Our target is McbR, an HTH-type transcriptional regulator from Roseovarius.

Its sequence: MNDRKTGATLPDFQPRRRMSDLDHVYSQLSRSIMMGEFVPGQKLKLKELAEVFDTSQMPVREALSRLVVSHVLEAAPRKSVTVPQVDAKRLEDLISIRIDLECKALRLVASEPNQPLADDLEAINSTMDKEAARTKPSIKNYLAINHEFHFSIYERSGNPDLTSIIEILWLRYGPLLNLLRNNSLNFAKHDHHEKIIRAVRIGNPDLGVEGLTGDLMEAAVVIKNALEP

The starting nanobody, numbered straight along the chain: EVQLVESGGGLVQPGGSLRLSCAASGFVFRLYSMAWFRQAPGKEREFVAESKTDGSTKYGASVVGRFTMSRDDSKNTVYLQMNSLRAEDTAVYYCAARRPLGSIFLYEYWGQGTLVTVSS

Predicted structure:
Amino acid sequence: MNDRKTGATLPDFQPRRRMSDLDHVYSQLSRSIMMGEFVPGQKLKLKELAEVFDTSQMPVREALSRLVVSHVLEAAPRKSVTVPQVDAKRLEDLISIRIDLECKALRLVASEPNQPLADDLEAINSTMDKEAARTKPSIKNYLAINHEFHFSIYERSGNPDLTSIIEILWLRYGPLLNLLRNNSLNFAKHDHHEKIIRAVRIGNPDLGVEGLTGDLMEAAVVIKNALEP
Amino acid sequence: EVQLVESGGGLVQPGGSLRLSCAASGFVFRLYSMAWFRQAPGKEREFVAESKTDGSTKYGASVVGRFTMSRDDSKNTVYLQMNSLRAEDTAVYYCAARRPLGSIFLYEYWGQGTLVTVSS
């Protein structure tokens, strides 16, 4: 009878000790897509991206492949990976799903009063107001703060599968946000975020859904107008 | 504008100690996980330490037991206390910040770095 010295145990594998090039490339591409930094139809060339990231082509290829599988980017066989074209139907299809799922997450978060989260959201919203009030507001900074506001809510839904799906929807929506680069950040700001913050503070899901729906639809109107010059 | 500004680098003897600081601005600091990375010439960037929003810390295998990370949310600052320094600790040390989501955004913001040289 063999004793523990001959037992079948797994080797003592080395833990990962660095951020992989793949993880870095994927994260940076994802951030840039969500912030509308790629033009609809833009070709994403492997060699050019590898040079920018100071990496070999393999981690770039794998990061792009992940985004194609998620339908965030497009590829045809033996062709460059491209940022999807955008139109009014794409906008309408994505925004309807976003409203359904993001309001589902918000209802879970706003089901009971949450003063600490409401305070955090208020702080983030104050940072957004400061950016919007600058002499030369940055669209990229504004969109990044807006992303932080929303995902601070969705992360608290207790449903990481829902949050992951919403993340993919925001990635797919990113090319539509590129259309905002020539528009003013000074579009009419209604108190939609204030409604969301209050809904979280007092535990009122219906008020939250009203605020979030208004927020997403107001942004969608601006994008739709940019599609119809 | 987001800024992460490292300070405290310099020349130190083997076996010596050094304390790095990273001052952050432009985001709601208490909501972010903060980390230190380092990069020696010709090498890939290496994870050093992370301070999560819940106060827990995590260290890279090469520095555990020698380096201590701390954060001060009231000052929007993180620190790295480096003891028992070795020649292989020579690198540019970077401060980084990420959202606590742990999803597709790993480290969104990076500092310019501060050079630590351990002369042998």

Every structure here is computed, and all that is said about binding rests on prediction rather than measurement.

We begin in the nanobody's CDR1 with R30->A, which is expected to reduce affinity sharply. The arginine forms a salt bridge with the target's D120, whereas the alanine variant has no reliable pose. Alanine has neither the charge nor the reach for that pairing, which probably explains the loss. We keep the starting sequence as the working design.

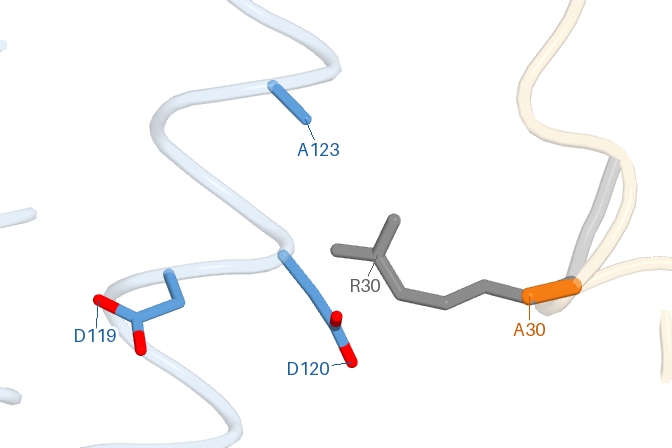
R30->A laid onto the earlier pose near target D119, D120 and A123, with the old side chain gray, the new one orange and the target's residues blue. Dashes in these pictures mark polar contacts in a single prediction; the discussion ignores those that don't recur across predictions.

With G26->L, also in CDR1, the modelled interaction gets much stronger. The glycine only grazes target T127, and the leucine makes no lasting contact. But its neighbor F27 now rests against target N141, A144 and I145, while the nanobody's Y32 stops packing against target E148. The benefit may be indirect, with a less flexible residue reshaping the loop. L26 joins the working design.

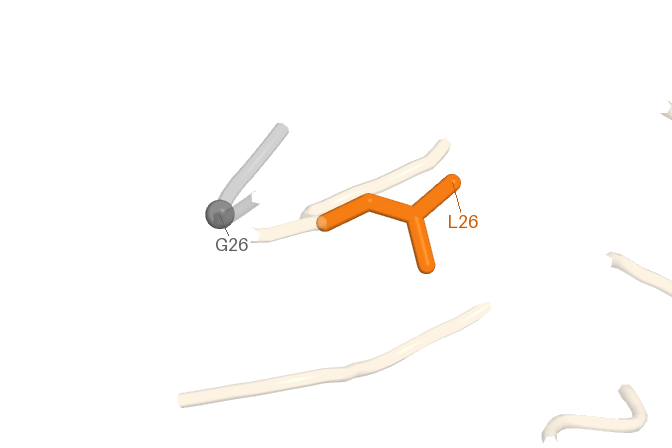
G26->L, with no target residue near enough to draw.

Moving to CDR3, L101->R + Y107->I is predicted to bind far more weakly. In the working design, L101 lies against target E148, F151 and E155, and Y107 touches target M19 while its backbone hydrogen-bonds to target Q28. The variant cannot be placed with confidence, and this pair alone cannot tell us which mutation is responsible.

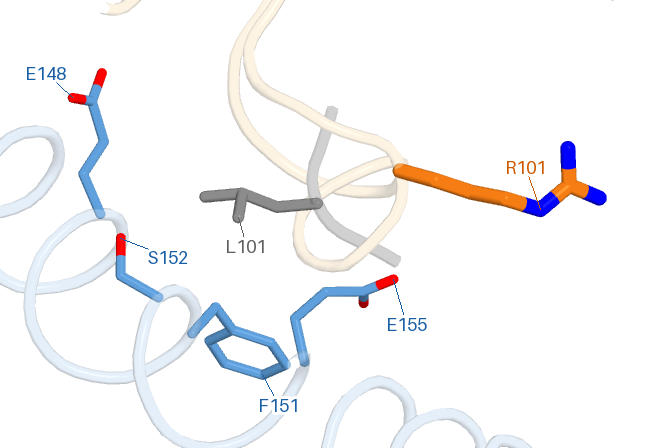
L101->R laid onto the earlier pose, beside target E148, F151, S152 and E155.

R30->Y + L101->A is expected to reduce affinity greatly, and no dependable pose emerges. Tyrosine cannot form the salt bridge to target D120, and alanine offers little of leucine's nonpolar surface to target F151. Either loss could matter, so we keep both original residues.

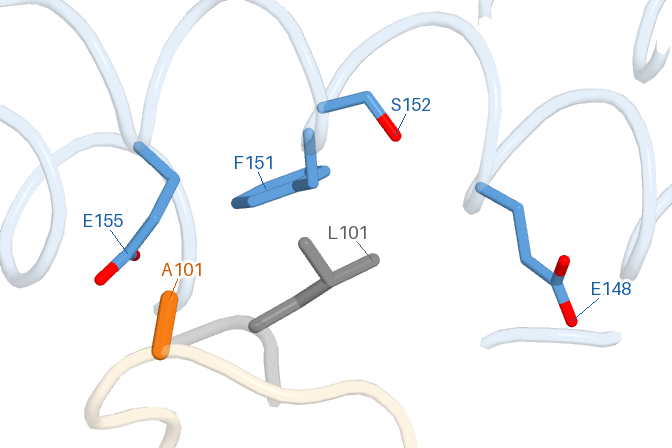
L101->A laid onto the earlier pose, with target E148, F151, S152 and E155.

For R99->H + Y107->L, both in CDR3, the modelled interaction gets much weaker. R99 lies along target E148, forms a salt bridge with it and hydrogen-bonds to target S152. Histidine is shorter and mostly uncharged, so it would struggle to do the same. But position 107 also loses its ring, and with the pose uncertain we cannot separate the effects.

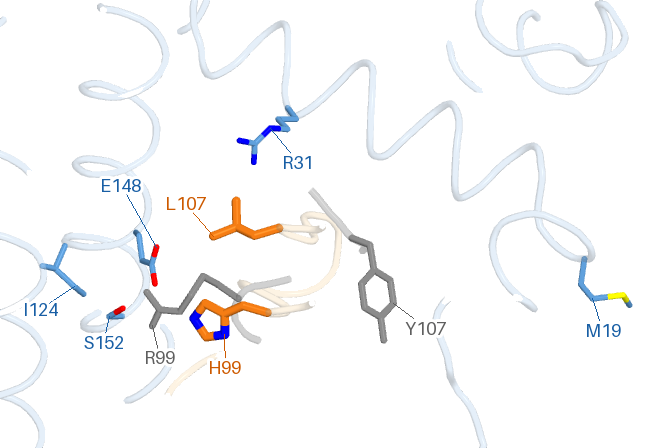
R99->H + Y107->L, with target M19, R31, I124, E148 and S152.

What about L31->F + Y107->Q? This variant is predicted to bind much more weakly. In CDR1, phenylalanine covers target D120 and I124 as leucine did, while Q107 trades the tyrosine's contacts for a hydrogen bond to target R31. The nanobody shifts, bringing its I104 against target Y26 and pulling its F27 off target N141, A144 and I145. That lost packing may be the cost, though either mutation could cause it.

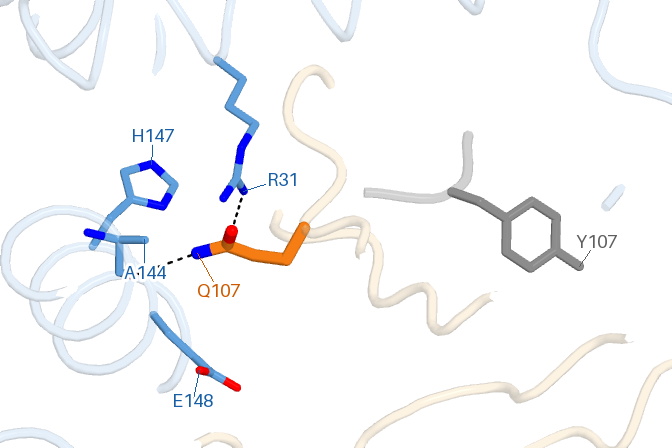
Y107->Q, with the old binder laid onto the new pose near target R31, A144, H147 and E148.

L101->R on its own is expected to reduce affinity. The arginine forms a salt bridge with target E148 but gives up leucine's packing, including that against F151. Salt bridges also appear from the nanobody's R99 to target E155 and from its E108 to target R31. Meanwhile, its G102 and S103 lose hydrogen bonds to target E155 and E167, and its F27 leaves target N141. Charge pairing apparently does not make up for the lost fit. The earlier pairing with Y107->I fared worse still, suggesting that isoleucine added to the damage.

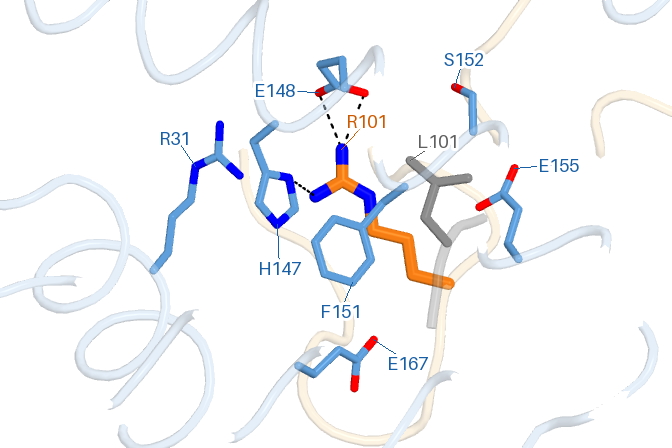
L101->R among target R31, H147, E148, F151, S152, E155 and E167.

With R99->K, the modelled interaction gets far weaker, and the pose becomes unreliable. Lysine keeps the positive charge, so charge alone seems insufficient. Arginine's broad, flat tip, with several hydrogen-bond donors, is probably what lets it engage target E148 and S152 together.

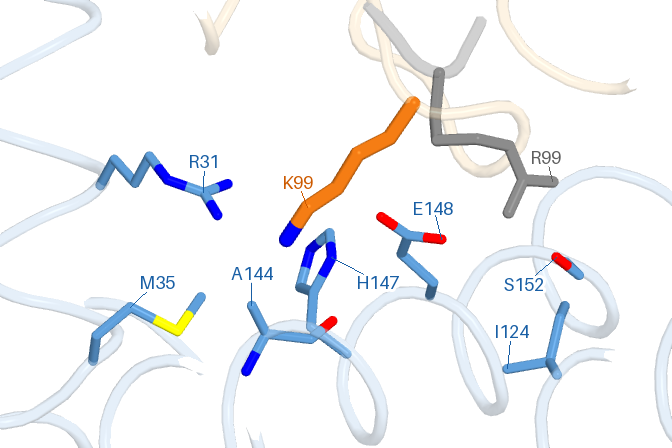
R99->K laid onto the earlier pose, surrounded by target R31, M35, I124, A144, H147, E148 and S152.

K52->P + Y107->H is expected to enhance affinity. Position 52, in CDR2, has no stable contact before or after. The pose shifts, and H107 exchanges the tyrosine's contacts with target M19 and Q28 for packing against A144, H147 and E148, plus a hydrogen bond to H147. The nanobody's Y32 packs against target E148 again, although its F27 leaves target N141 and A144, and its E44 loses a hydrogen bond to the backbone of target D21. A compact polar ring plausibly suits the new spot, but the proline may contribute too. Both mutations enter the working design.

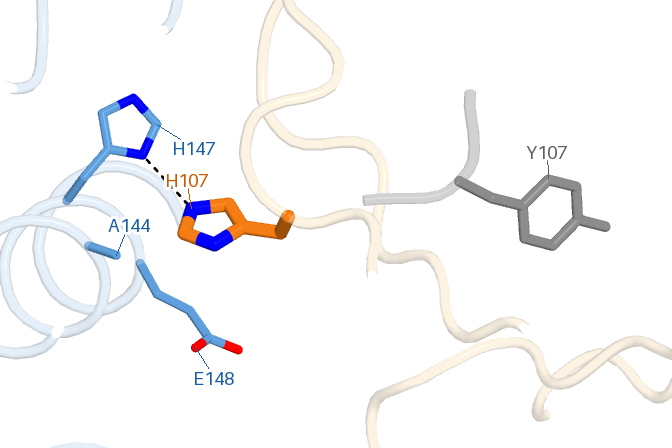
Y107->H, with the old binder laid onto the new pose beside target A144, H147 and E148.

Back in CDR1, V28->K is predicted to bind far more weakly. Valine nestles against target A123 and I124, and with lysine there is no trustworthy pose. A long, charged side chain is probably a poor match for this small nonpolar patch.

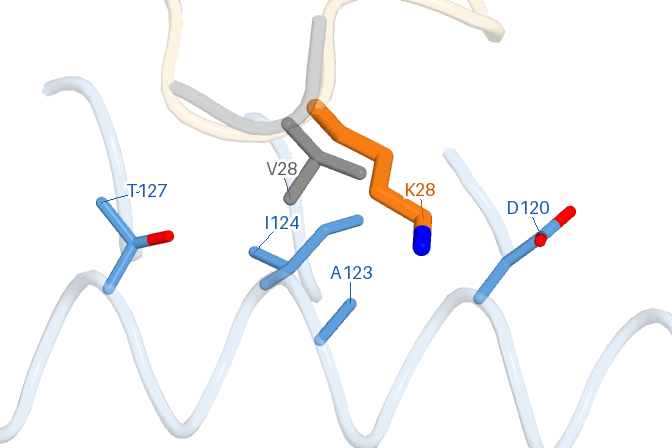
V28->K near target D120, A123, I124 and T127.

With R98->I in CDR3, the modelled interaction gets stronger. Neither residue holds a contact with the target. Further along the loop, F105 gains packing against target M35, while I104 loses its packing against target L171. The loop may settle differently, but the contacts do not clearly explain the gain. We carry I98 forward.

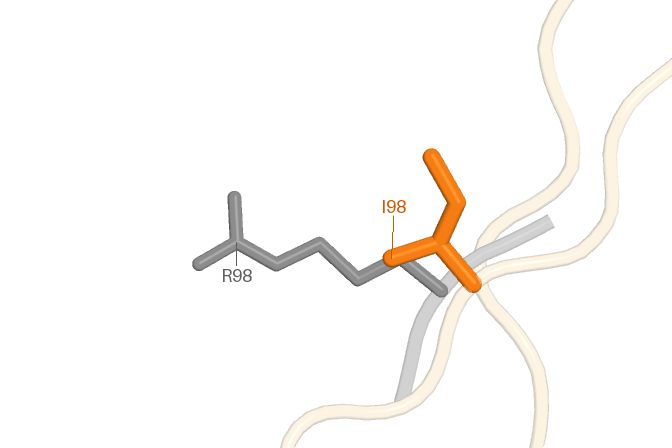
R98->I, with no target residue close enough to show.

G102->H, in the same loop, is expected to reduce affinity. Histidine keeps the glycine's backbone hydrogen bond to target E155, adds hydrogen bonds to E155 and S164, and packs against both of these, T163 and E167. The nanobody's R99 also gains packing against target E148. Yet its F105 comes away from target R31, M35 and H147, so the added bulk seems to unseat a more valuable contact. Glycine stays.

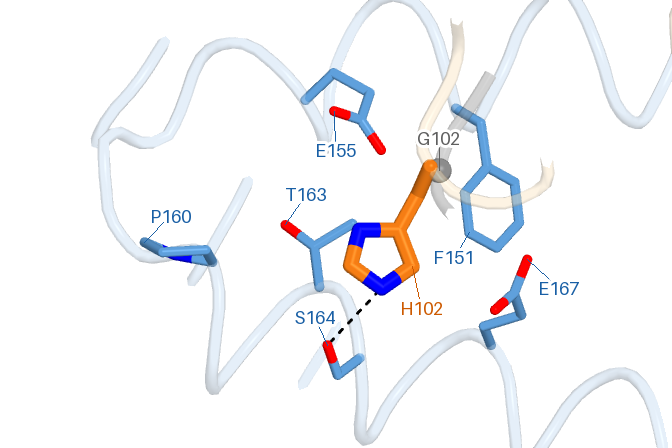
G102->H with target F151, E155, P160, T163, S164 and E167.

L31->V in CDR1 is predicted to bind much more weakly. Leucine spans target D120 and I124, but the shorter valine merely brushes D120, and nearby V28 loses its hold on target A123 and I124. CDR3 picks up some packing, through L101 on target E155 and I104 on target S30 and L171, which apparently cannot make up for loosening CDR1.

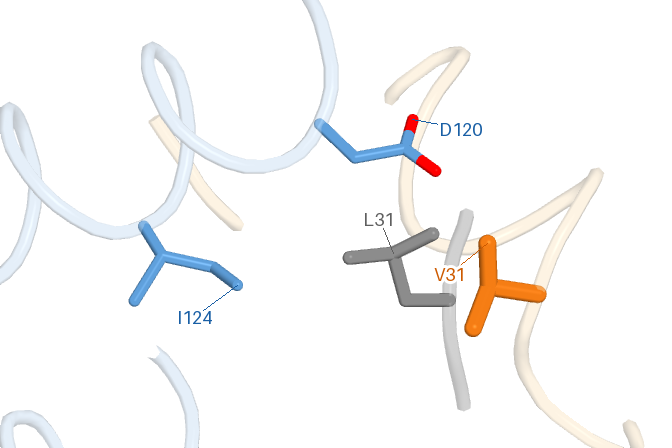
L31->V beside target D120 and I124.

For F105->I in CDR3, the modelled interaction gets far weaker. The phenylalanine ring sits against target R31, M34, M35 and H147, whereas isoleucine makes only a backbone hydrogen bond to target S27. The pose shifts, with the nanobody's F27 and I104 finding new packing, but its Y32 loses target E148 and I104 loses its backbone hydrogen bond to target E167. This site seems to need a broad ring as well as nonpolar character.

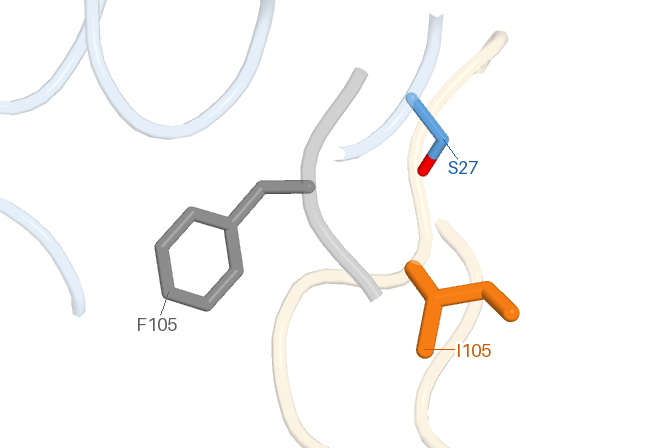
F105->I, with the old binder laid onto the new pose near target S27.

The best design overall therefore carries G26->L + K52->P + R98->I + Y107->H. It has a confidently modelled interface and is predicted to bind much more tightly than the starting nanobody.

Its sequence: EVQLVESGGGLVQPGGSLRLSCAASLFVFRLYSMAWFRQAPGKEREFVAESPTDGSTKYGASVVGRFTMSRDDSKNTVYLQMNSLRAEDTAVYYCAAIRPLGSIFLHEYWGQGTLVTVSS

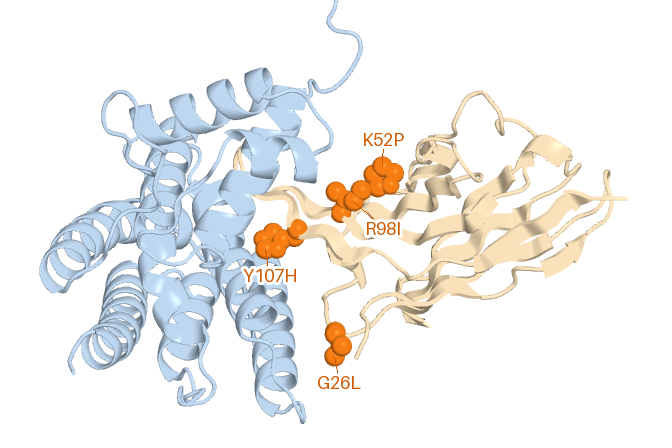
The whole final complex, with the target pale blue, the nanobody pale orange and the side chains that differ from the start as orange spheres.

So what does McbR want from a binder? In CDR1, the predictions favor a small nonpolar residue at 28 against target A123 and I124, arginine at 30 for target D120, and leucine's reach at 31. The nanobody's Y32 adds a hydrogen bond to target E148.

In CDR3, they favor arginine at 99 for target E148 and S152, leucine at 101 against target F151, and an aromatic ring at 105 against target M34, M35 and their neighbors. Glycine at 102 appears to leave room for the loop to settle, with the nanobody's S103 and I104 hydrogen-bonding to target E167. Histidine at 107 is favored together with proline at 52, and leucine at 26 and isoleucine at 98 seem to help indirectly.

The predictions argue against positive charge at 28 or 101, lysine at 99, shorter side chains at 30 or 31, bulk at 102, and losing the ring at 105.